A helical surface that mixes charged and polar side chains with a few hydrophobic ones poses a chemical problem: a binder must replace the water around the polar groups while fitting closely over the rest. Here that surface belonged to a bacterial four-helix bundle protein, and the binder was a nanobody, numbered sequentially along its chain. All structures and outcomes came from computational prediction, so real binding may differ.

Target: MTYQRFEDLPVWQTAAELYELTEDLLDHDAFPATRGFRDQLDRAALSVSNNIAEGFERGTTNELLNFLYIARGSAGEVRSMLTLKARRAAKRPWPAALKEQISTLKSVAESCSRQLRAWADSLQNSDIKGQRHLNDRVRAEAAQKQKSAEFQKKLLRTLPPTHPRRREAEERGEI

Starting nanobody: QVQLVESGGGLVQPGRSLRLSCAASGYNASRLRRAWYRQAPGKQRELVASISYKGDTYYADSVKGRFTISRDNGKNTVYLQMNSLKPEDTAVYYCNVLGGEYWGQGTQVTVSS

Computed backbone of the complex, before any changes:
């Protein structure tokens, strides 16, 4: 199955939903988490959709695979962090709605991971026949880091002007 | 078992309207994004519209202003109101939950003179 734009990718829509639900959880006044936990969860969740979009925009199968594995790693990070919160929630009198939000968000992260693995497996079967030279991979990784930074800035500008991530980047002069 | 059942497709003349429905069962989709995709013969499947659990909507440029997505969480159902239909809207329409994991079987929409 092929798609014209990354917005059409079902896995990107799942990852976008992951981030939307993460924002809702972090905005919940009763959600007990340190500043560091909140910041890390926010970054990890946003990274899933961003890496899918970046991989989609790349020109080679190997570049795409690299970004899909990075995105899957970020989905795993989200799932791990939520698993720790779910264990605490089981031992504490948290609101039922908050427990449900955590459970739903964890399920969405698992869906991202499964879809990313399935896509990566499909590409690897194809990629075995067309693997590129090592020099091409090294150059692609360097270009990917630079393009990733530029693409992240572009995505930040799509957020509302009041979004904490956008305001932080604007204050630093990064966008 | 999760099931998504589309209904409301059919054959209509250009300029007419159709309303598609998609009921979900076996899964509470009330906090999840609901979406409509379409695929014409020989073409790529494309996202047509989606709606978040809070009601935030997205529309493909080709349908913006003509199609409206809405949801009824009490019925676990999502709708696509399709106005001013054109021949290029002819496709099988699929509803979707969780971005690719749960799909309906599709409902045919044909817009022809």
């Amino acid at each position: 199955m092929t798609y014209q734009r990354f917005e059409d990718l079902p896995v990107w829509q799942t990852a976008a939903e992951l981030y939307e639900l993460t924002e809702d959880l972090l905005d919940h006044d009763a959600f007990p988490a340190t500043r560091g936990f909140r910041d890390q969860l926010d970054r990890a969740a946003l990274s899933v959709s961003n890496n899918i979009a970046e991989g989609f925009e790349r020109g080679t199968t190997n570049e795409l695979l690299n970004f899909l594995y990075i995105a899957r790693g970020s989905a795993g990070e989200v799932r791990s962090m939520l698993t720790l919160k779910a264990r605490r929630a089981a031992k504490r009198p948290w609101p039922a709605a908050l427990k449900e939000q955590i459970s739903t968000l964890k399920s969405v992260a698992e869906s991202c991971s499964r879809q990313l693995r399935a896509w990566a497996d499909s590409l690897q079967n194809s990629d075995i026949k067309g693997q590129r030279h090592l020099n091409d991979r090294v150059r692609a990784e360097a270009a990917q880091k630079q393009k990733s930074a530029e693409f992240q800035k572009k995505l930040l500008r799509t957020l509302p002007p009041t979004h904490p991530r956008r305001r932080e980047a604007e204050e630093r002069g990064e966008i | 078992q999760v099931q998504l059942v589309e209904s409301g497709g059919g054959l209509v003349q250009p300029g007419r309207s159709l309303r598609l429905s998609c009921a979900a069962s076996g899964y509470n989709a009330s906090r999840l994004r609901r979406a409509w995709y379409r695929q014409a013969p020989g073409k790529q499947r494309e996202l047509v519209a989606s709606i978040s659990y809070k009601g935030d909507t997205y529309y493909a440029d080709s349908v913006k202003g003509r199609f409206t997505i809405s949801r009824d969480n009490g019925k676990n159902t999502v709708y696509l109101q399709m106005n001013s239909l054109k021949p290029e809207d002819t496709a099988v329409y699929y509803c979707n939950v969780l971005g690719g994991e749960y799909w309906g079987q599709g409902t045919q929409v044909t817009v022809s003179s």

In the starting model, the binder's CDR1 lay against target Glu17 and Glu20, CDR2 against Leu21 and Asp24, and CDR3 against Thr14, Ser111, Arg114 and Gln115. This design was the first lead.

## Round 1: positions 33, 99 and 101

Binding-wise, the variant with Arg33 to Lys, Gly99 to Met and Glu101 to Gln was predicted to be greatly impaired. Arg33 had formed a salt bridge with target Glu20, Glu101 another with Arg114, and the Gly99 backbone a hydrogen bond with Thr14. Gln cannot supply Glu's charge, but with no reliable pose the cause stayed open.

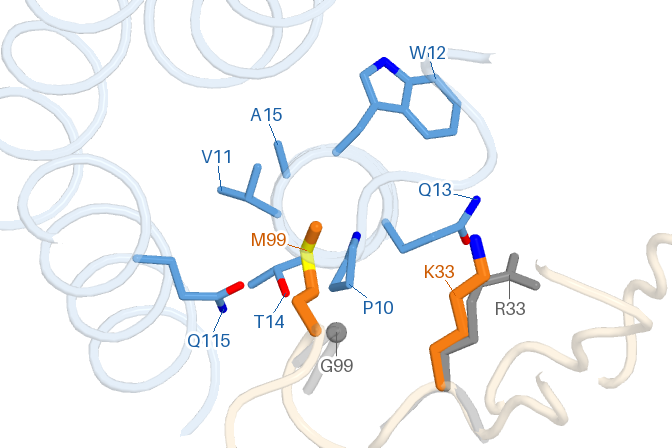
Gly99 to Met and Arg33 to Lys near target Gln13, Thr14 and Gln115, with old side chains gray, new ones orange and target residues blue. Each close-up shows one of several predicted models, with close polar atoms joined by dashes; the description keeps to bonds found in a majority of the models.

## Round 2: position 29

The swap modeled was Ala29 to Phe, and it appeared to enhance binding. Neither residue at this CDR1 position touched the target steadily. Binder Leu98 gained packing on target Val108 while Arg33 lost its packing on Glu17, so the benefit was presumably indirect. This variant became the current lead.

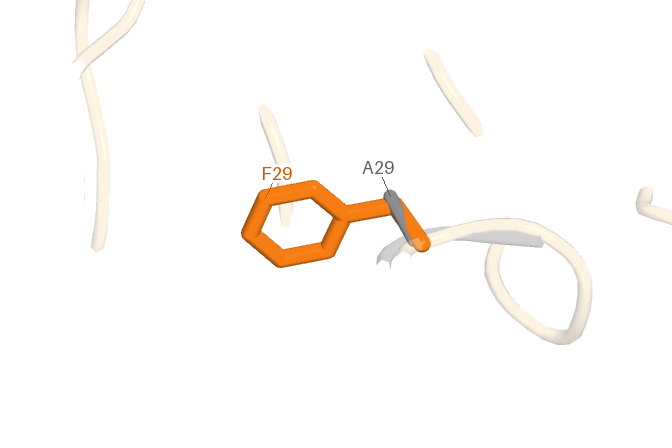
Ala29 to Phe, with no target residue near enough to draw.

## Round 3: positions 32 and 99

Introduced together, Leu32 to Ile and Gly99 to Asp gave a severely compromised predicted affinity. Leu32 had rested on target Thr104, and the Gly99 backbone had bonded to Thr14. The variant found no dependable pose, so neither the altered branching nor the added charge could be singled out.

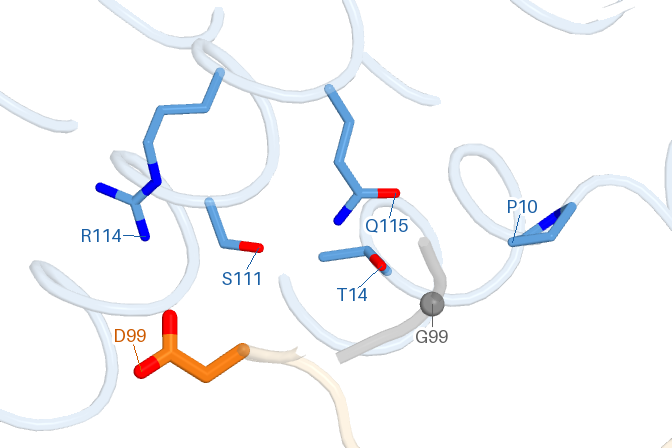
Gly99 to Asp near target Pro10, Thr14 and Arg114.

## Round 4: positions 58, 99 and 102

With Tyr58 to Gly, Gly99 to Tyr and Tyr102 to Arg, modeled binding was heavily impaired. Tyr58 had hydrogen-bonded to target Arg5 and Gly99 to Thr14, while Tyr102 had no steady partner. Removing the Tyr58 side chain may have contributed, but the pose was too uncertain to tell.

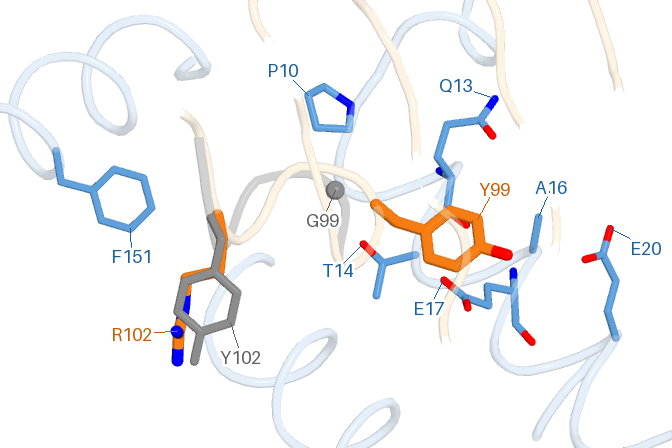
Gly99 to Tyr and Tyr102 to Arg, with target Pro10, Gln13, Thr14 and Glu17.

## Round 5: positions 53 and 101

Tyr53 to Met and Glu101 to Leu were modeled next and appeared to impair binding sharply. Tyr53 had packed on target Leu21 and hydrogen-bonded to Asp24, while Glu101 had bonded to Ser111 and paired with Arg114. No trustworthy pose emerged, plausibly because hydrophobic replacements could not serve those polar partners.

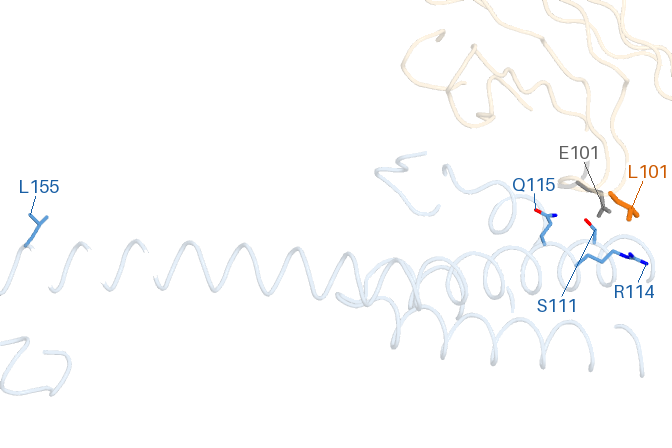
Glu101 to Leu beside target Ser111, Arg114 and Gln115.

## Round 6: positions 29, 54 and 56

Phe29 to Val, Lys54 to Arg and Asp56 to Thr gave an affinity that was predicted to be compromised. Arg54 kept the salt bridge to target Asp24, and positions 29 and 56 made no steady contact before or after. Binder Tyr53, however, lost its hold on Leu21 and Asp24, which may have outweighed gains elsewhere, including a hydrogen bond from Tyr27 to target Ser103.

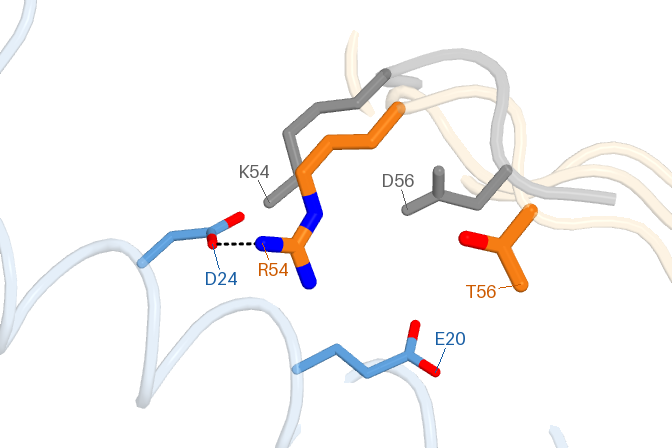
Lys54 to Arg and Asp56 to Thr near target Glu20 and Asp24.

## Round 7: positions 99 and 100

Binding-wise, the variant with Gly99 to His and Gly100 to Tyr was predicted to be improved. The glycines had offered only backbone hydrogen bonds, to target Thr14 and Gln115. Now His99 packed on Pro10 and Gln13 and hydrogen-bonded to Gln13, while Tyr100 lay on Arg114 and Gln115. Flat rings can cover the long side chains of Arg and Gln, which probably helped.

The pose shifted too: binder Arg33 traded its salt bridge with target Glu20 for one with Glu17, and binder Ser50 gained a hydrogen bond to Gln13. Both swaps were carried forward.

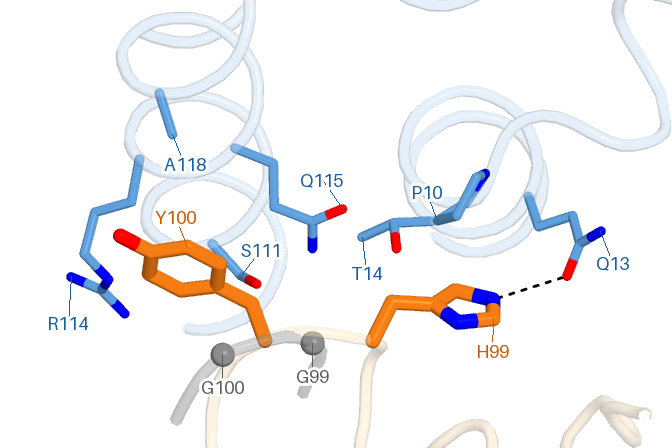
Gly99 to His and Gly100 to Tyr among target Pro10, Gln13, Arg114 and Gln115.

## Round 8: positions 54 and 100

The model of Lys54 to Arg with Tyr100 to Gly pointed to greatly impaired binding. Arg54 kept target Asp24 and added contacts with Glu20 and Glu23. Gly100, though, merely grazed Ser111 where Tyr had covered Arg114 and Gln115. The binder moved and His99 lost its grip on Pro10 and Gln13, suggesting that the ring at 100 had helped seat its neighbor.

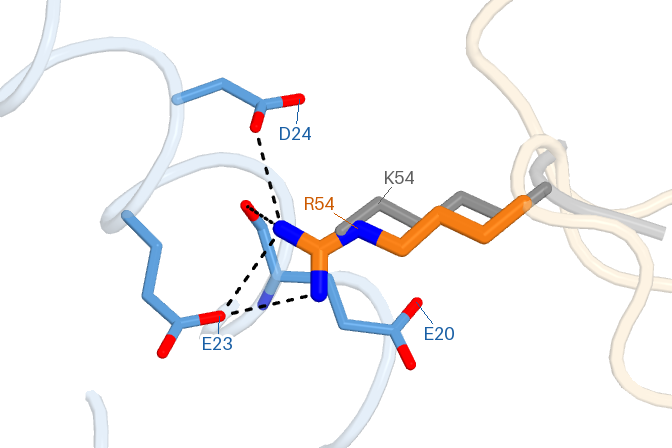
Lys54 to Arg beside target Glu20, Glu23 and Asp24.

## Round 9: positions 32 and 50

Introduced into the current lead, Leu32 to Tyr and Ser50 to Thr severely compromised the expected affinity. Leu32 had lightly touched target Glu17, Thr104 and Val108, and Ser50 had hydrogen-bonded to Gln13. Both replacements were bulkier, but without a credible pose, crowding remained a guess.

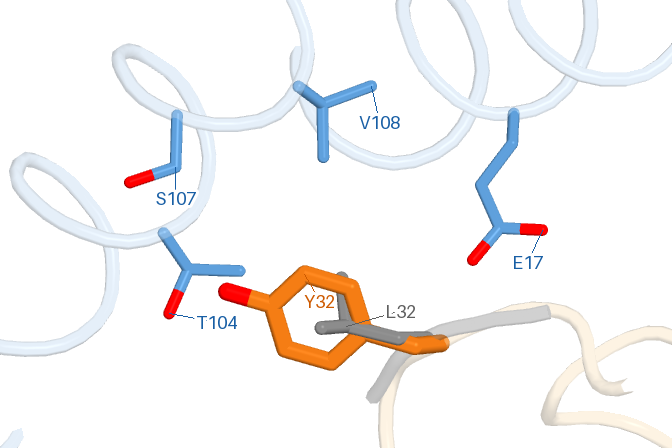
Leu32 to Tyr near target Glu17, Thr104 and Val108.

## Round 10: position 100

Binding-wise, the Tyr100 to Phe variant was predicted to be essentially unchanged. Phe kept the packing on target Arg114 and Gln115 and also reached Ala118, while binder Arg31 gained a salt bridge to Asp24. The hydroxyl thus seemed dispensable as long as the ring stayed. The current lead kept Tyr.

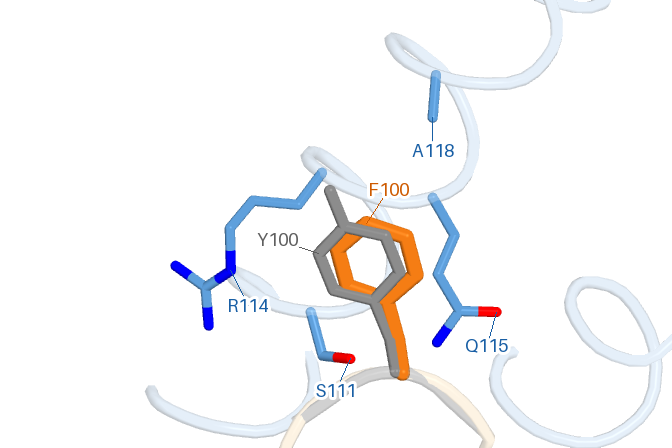
Tyr100 to Phe against target Arg114, Gln115 and Ala118.

## Round 11: positions 27 and 32

Tyr27 to His and Leu32 to His were modeled together and appeared to impair binding badly. Position 27 lost its faint contact with target Thr104, while His32 packed on that residue, which Leu had only brushed. The pose shifted, but these small contact changes did not explain so large a drop.

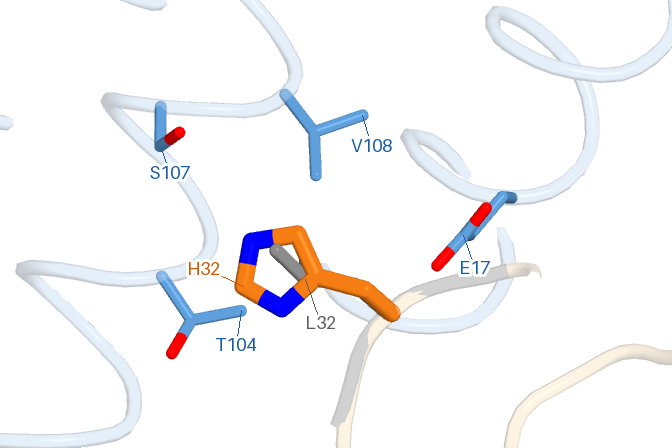
Leu32 to His near target Glu17, Thr104 and Val108.

## Round 12: positions 31 and 98

Arg31 to Lys with Leu98 to Ile gave a deeply compromised predicted affinity. Arg31 had paired with target Glu100, and Leu98 had packed on Val108 while its backbone bonded to Gln115. No reliable pose was found. Lys retains the charge, and Ile branches next to the backbone, so the fit at 98 was one possible cause.

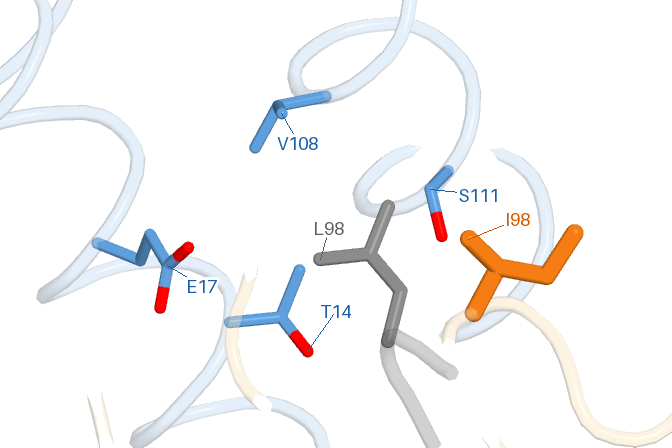
Leu98 to Ile near target Thr14, Val108 and Ser111.

## Round 13: positions 28, 29 and 99

The variant with Asn28 to Gly, Phe29 to Val and His99 to Ser showed impaired binding in the model. Gly28 came into light contact around target Thr104, and position 29 still had no steady partner. Ser99 kept Pro10 but lost Gln13. As the pose shifted, binder Arg33 and Ser50 also let go of Gln13, and new CDR1 packing on Ser103 and Thr104 apparently did not compensate.

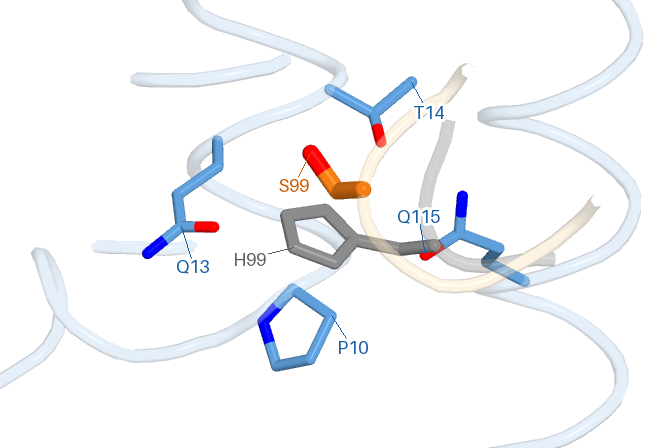
His99 to Ser beside target Pro10 and Gln13.

## Round 14: positions 58 and 100

The pair modeled was Tyr58 to Trp and Tyr100 to Val, and it appeared to weaken binding greatly. Trp58 kept the packing on target Gln13 and added packing and a hydrogen bond at Asp8. Val100 only skimmed Ser111, apparently too short to cover Arg114 and Gln115. The binder shifted, and its Arg33 and Tyr53 lost contacts with Glu17.

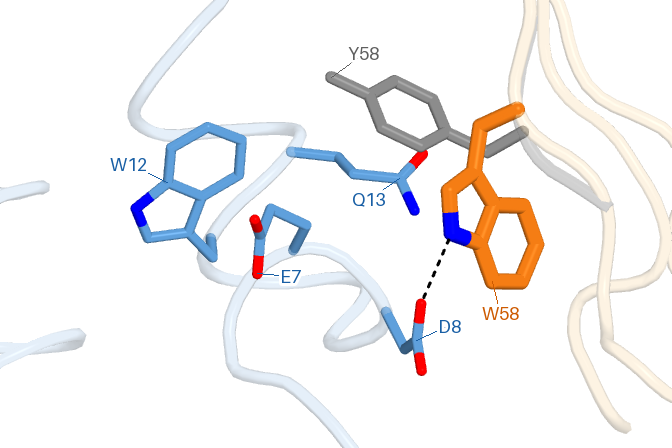
Tyr58 to Trp near target Asp8, Trp12 and Gln13.

## Round 15: positions 31, 33 and 58

Introduced together, Arg31 to Asn, Arg33 to Met and Tyr58 to Phe gave an improved predicted affinity. Asn31 gave up the salt bridge to target Glu100 and made only glancing contacts. Met33 lost the one to Glu17 but packed on both Gln13 and Glu17, keeping the backbone hydrogen bond. Phe58 added Asp8 to its packing on Gln13, and binder Tyr53 gained a backbone hydrogen bond to Glu17.

Close packing may have been worth more than those salt bridges, whose charges water also satisfies, though no swap was isolated. All three joined the current lead.

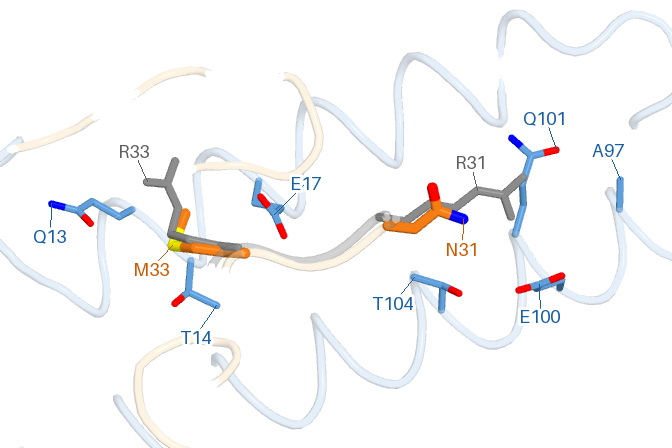
Arg33 to Met and Arg31 to Asn near target Gln13, Glu17 and Glu100.

## Round 16: positions 31, 32 and 58

Binding-wise, the variant with Asn31 to Ile, Leu32 to Ile and Phe58 to Tyr was predicted to be greatly impaired. Both isoleucines packed on target Thr104, and Tyr58 left Asp8 for Glu7 and Trp12 while keeping Gln13. Binder Tyr53 lost its hydrogen bond to the Leu21 backbone, and Tyr100 its packing on Arg114. Those losses may have outweighed the new contacts.

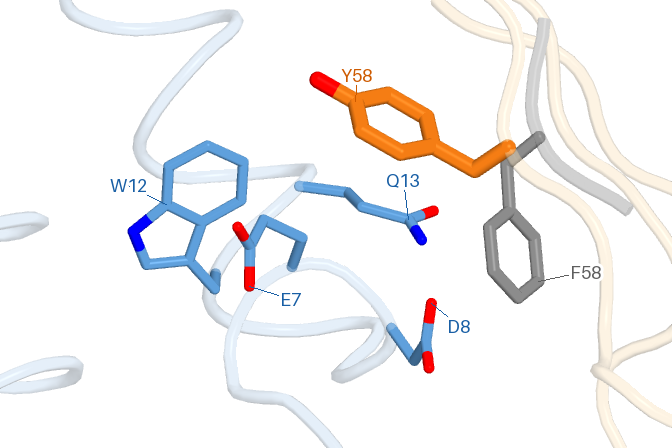
Phe58 to Tyr among target Glu7, Asp8, Trp12 and Gln13.

## Round 17: positions 27 and 98

Tyr27 to Phe and Leu98 to Ile were modeled and appeared to impair binding severely, leaving no convincing pose. Tyr27 had hardly reached target Thr104, whereas Leu98 had engaged Val108 and Gln115. As in round 12, Ile98 was suspect, though it was again not tested alone.

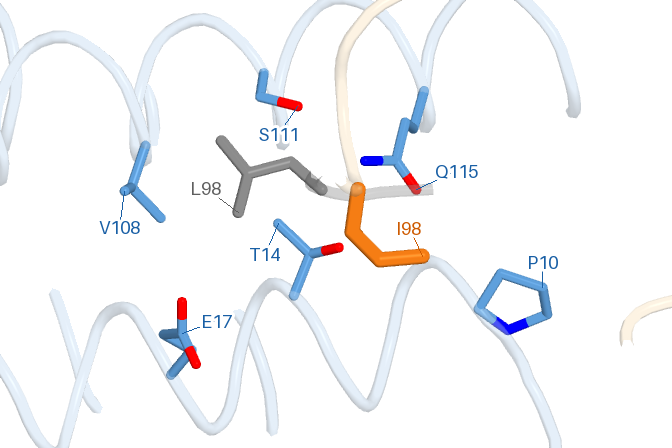
Leu98 to Ile with target Thr14, Val108 and Gln115.

## Round 18: positions 52, 53 and 98

Ser52 to Ala, Tyr53 to Gly and Leu98 to Val gave a heavily compromised predicted affinity and no dependable pose. Ser52 had only brushed target Glu17, but Tyr53 had spanned Glu17, Glu20, Leu21 and Asp24 with packing and hydrogen bonds. Losing that ring and shortening the side chain facing Val108 could each have been costly.

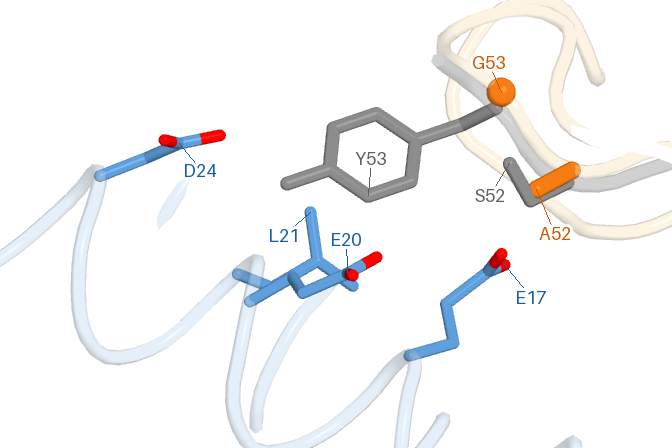
Tyr53 to Gly and Ser52 to Ala near target Glu17, Glu20, Leu21 and Asp24.

## The resulting design

The best design came from round 15 and carried Phe29, Asn31, Met33, Phe58, His99 and Tyr100. Its interface was modeled with confidence, and its predicted binding was far better than at the start.

Final nanobody: QVQLVESGGGLVQPGRSLRLSCAASGYNFSNLMRAWYRQAPGKQRELVASISYKGDTFYADSVKGRFTISRDNGKNTVYLQMNSLKPEDTAVYYCNVLHYEYWGQGTQVTVSS

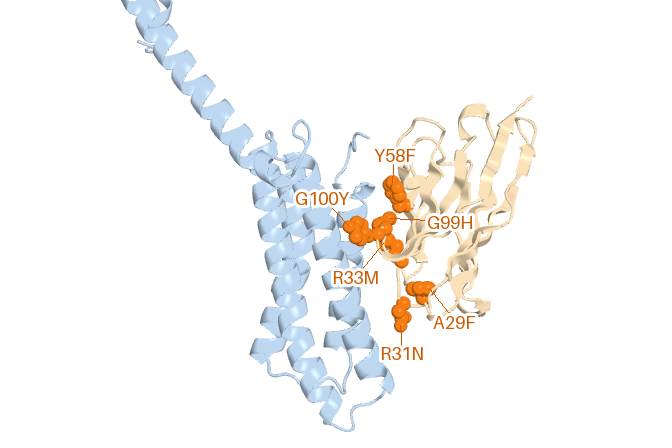
The final complex, with the target pale blue, the binder pale orange and side chains that differ from the start as orange spheres.

The predictions favored a binder that surrounded target Gln13, with packing from Met33 and Phe58 and hydrogen bonds from Ser50 and His99. They favored an aromatic ring, Tyr or Phe, at binder position 100 over target Arg114 and Gln115, and Tyr53 along the helix from Glu17 to Asp24. Binder Leu98 supplied hydrophobic contact with Val108, and Phe29 helped without steadily touching the target. Salt bridges persisted from binder Lys54, Asp61 and Glu101 to target Asp24, Arg5 and Arg114, respectively, while the arginines at 31 and 33 were replaceable.

The models argued against small residues at binder position 100, neutral ones at 101, Ile or Val at 98, and replacing Leu32 or Tyr53. Extra packing on target Thr104 brought no net predicted gain. These warnings all came from combined swaps, so each remained an inference.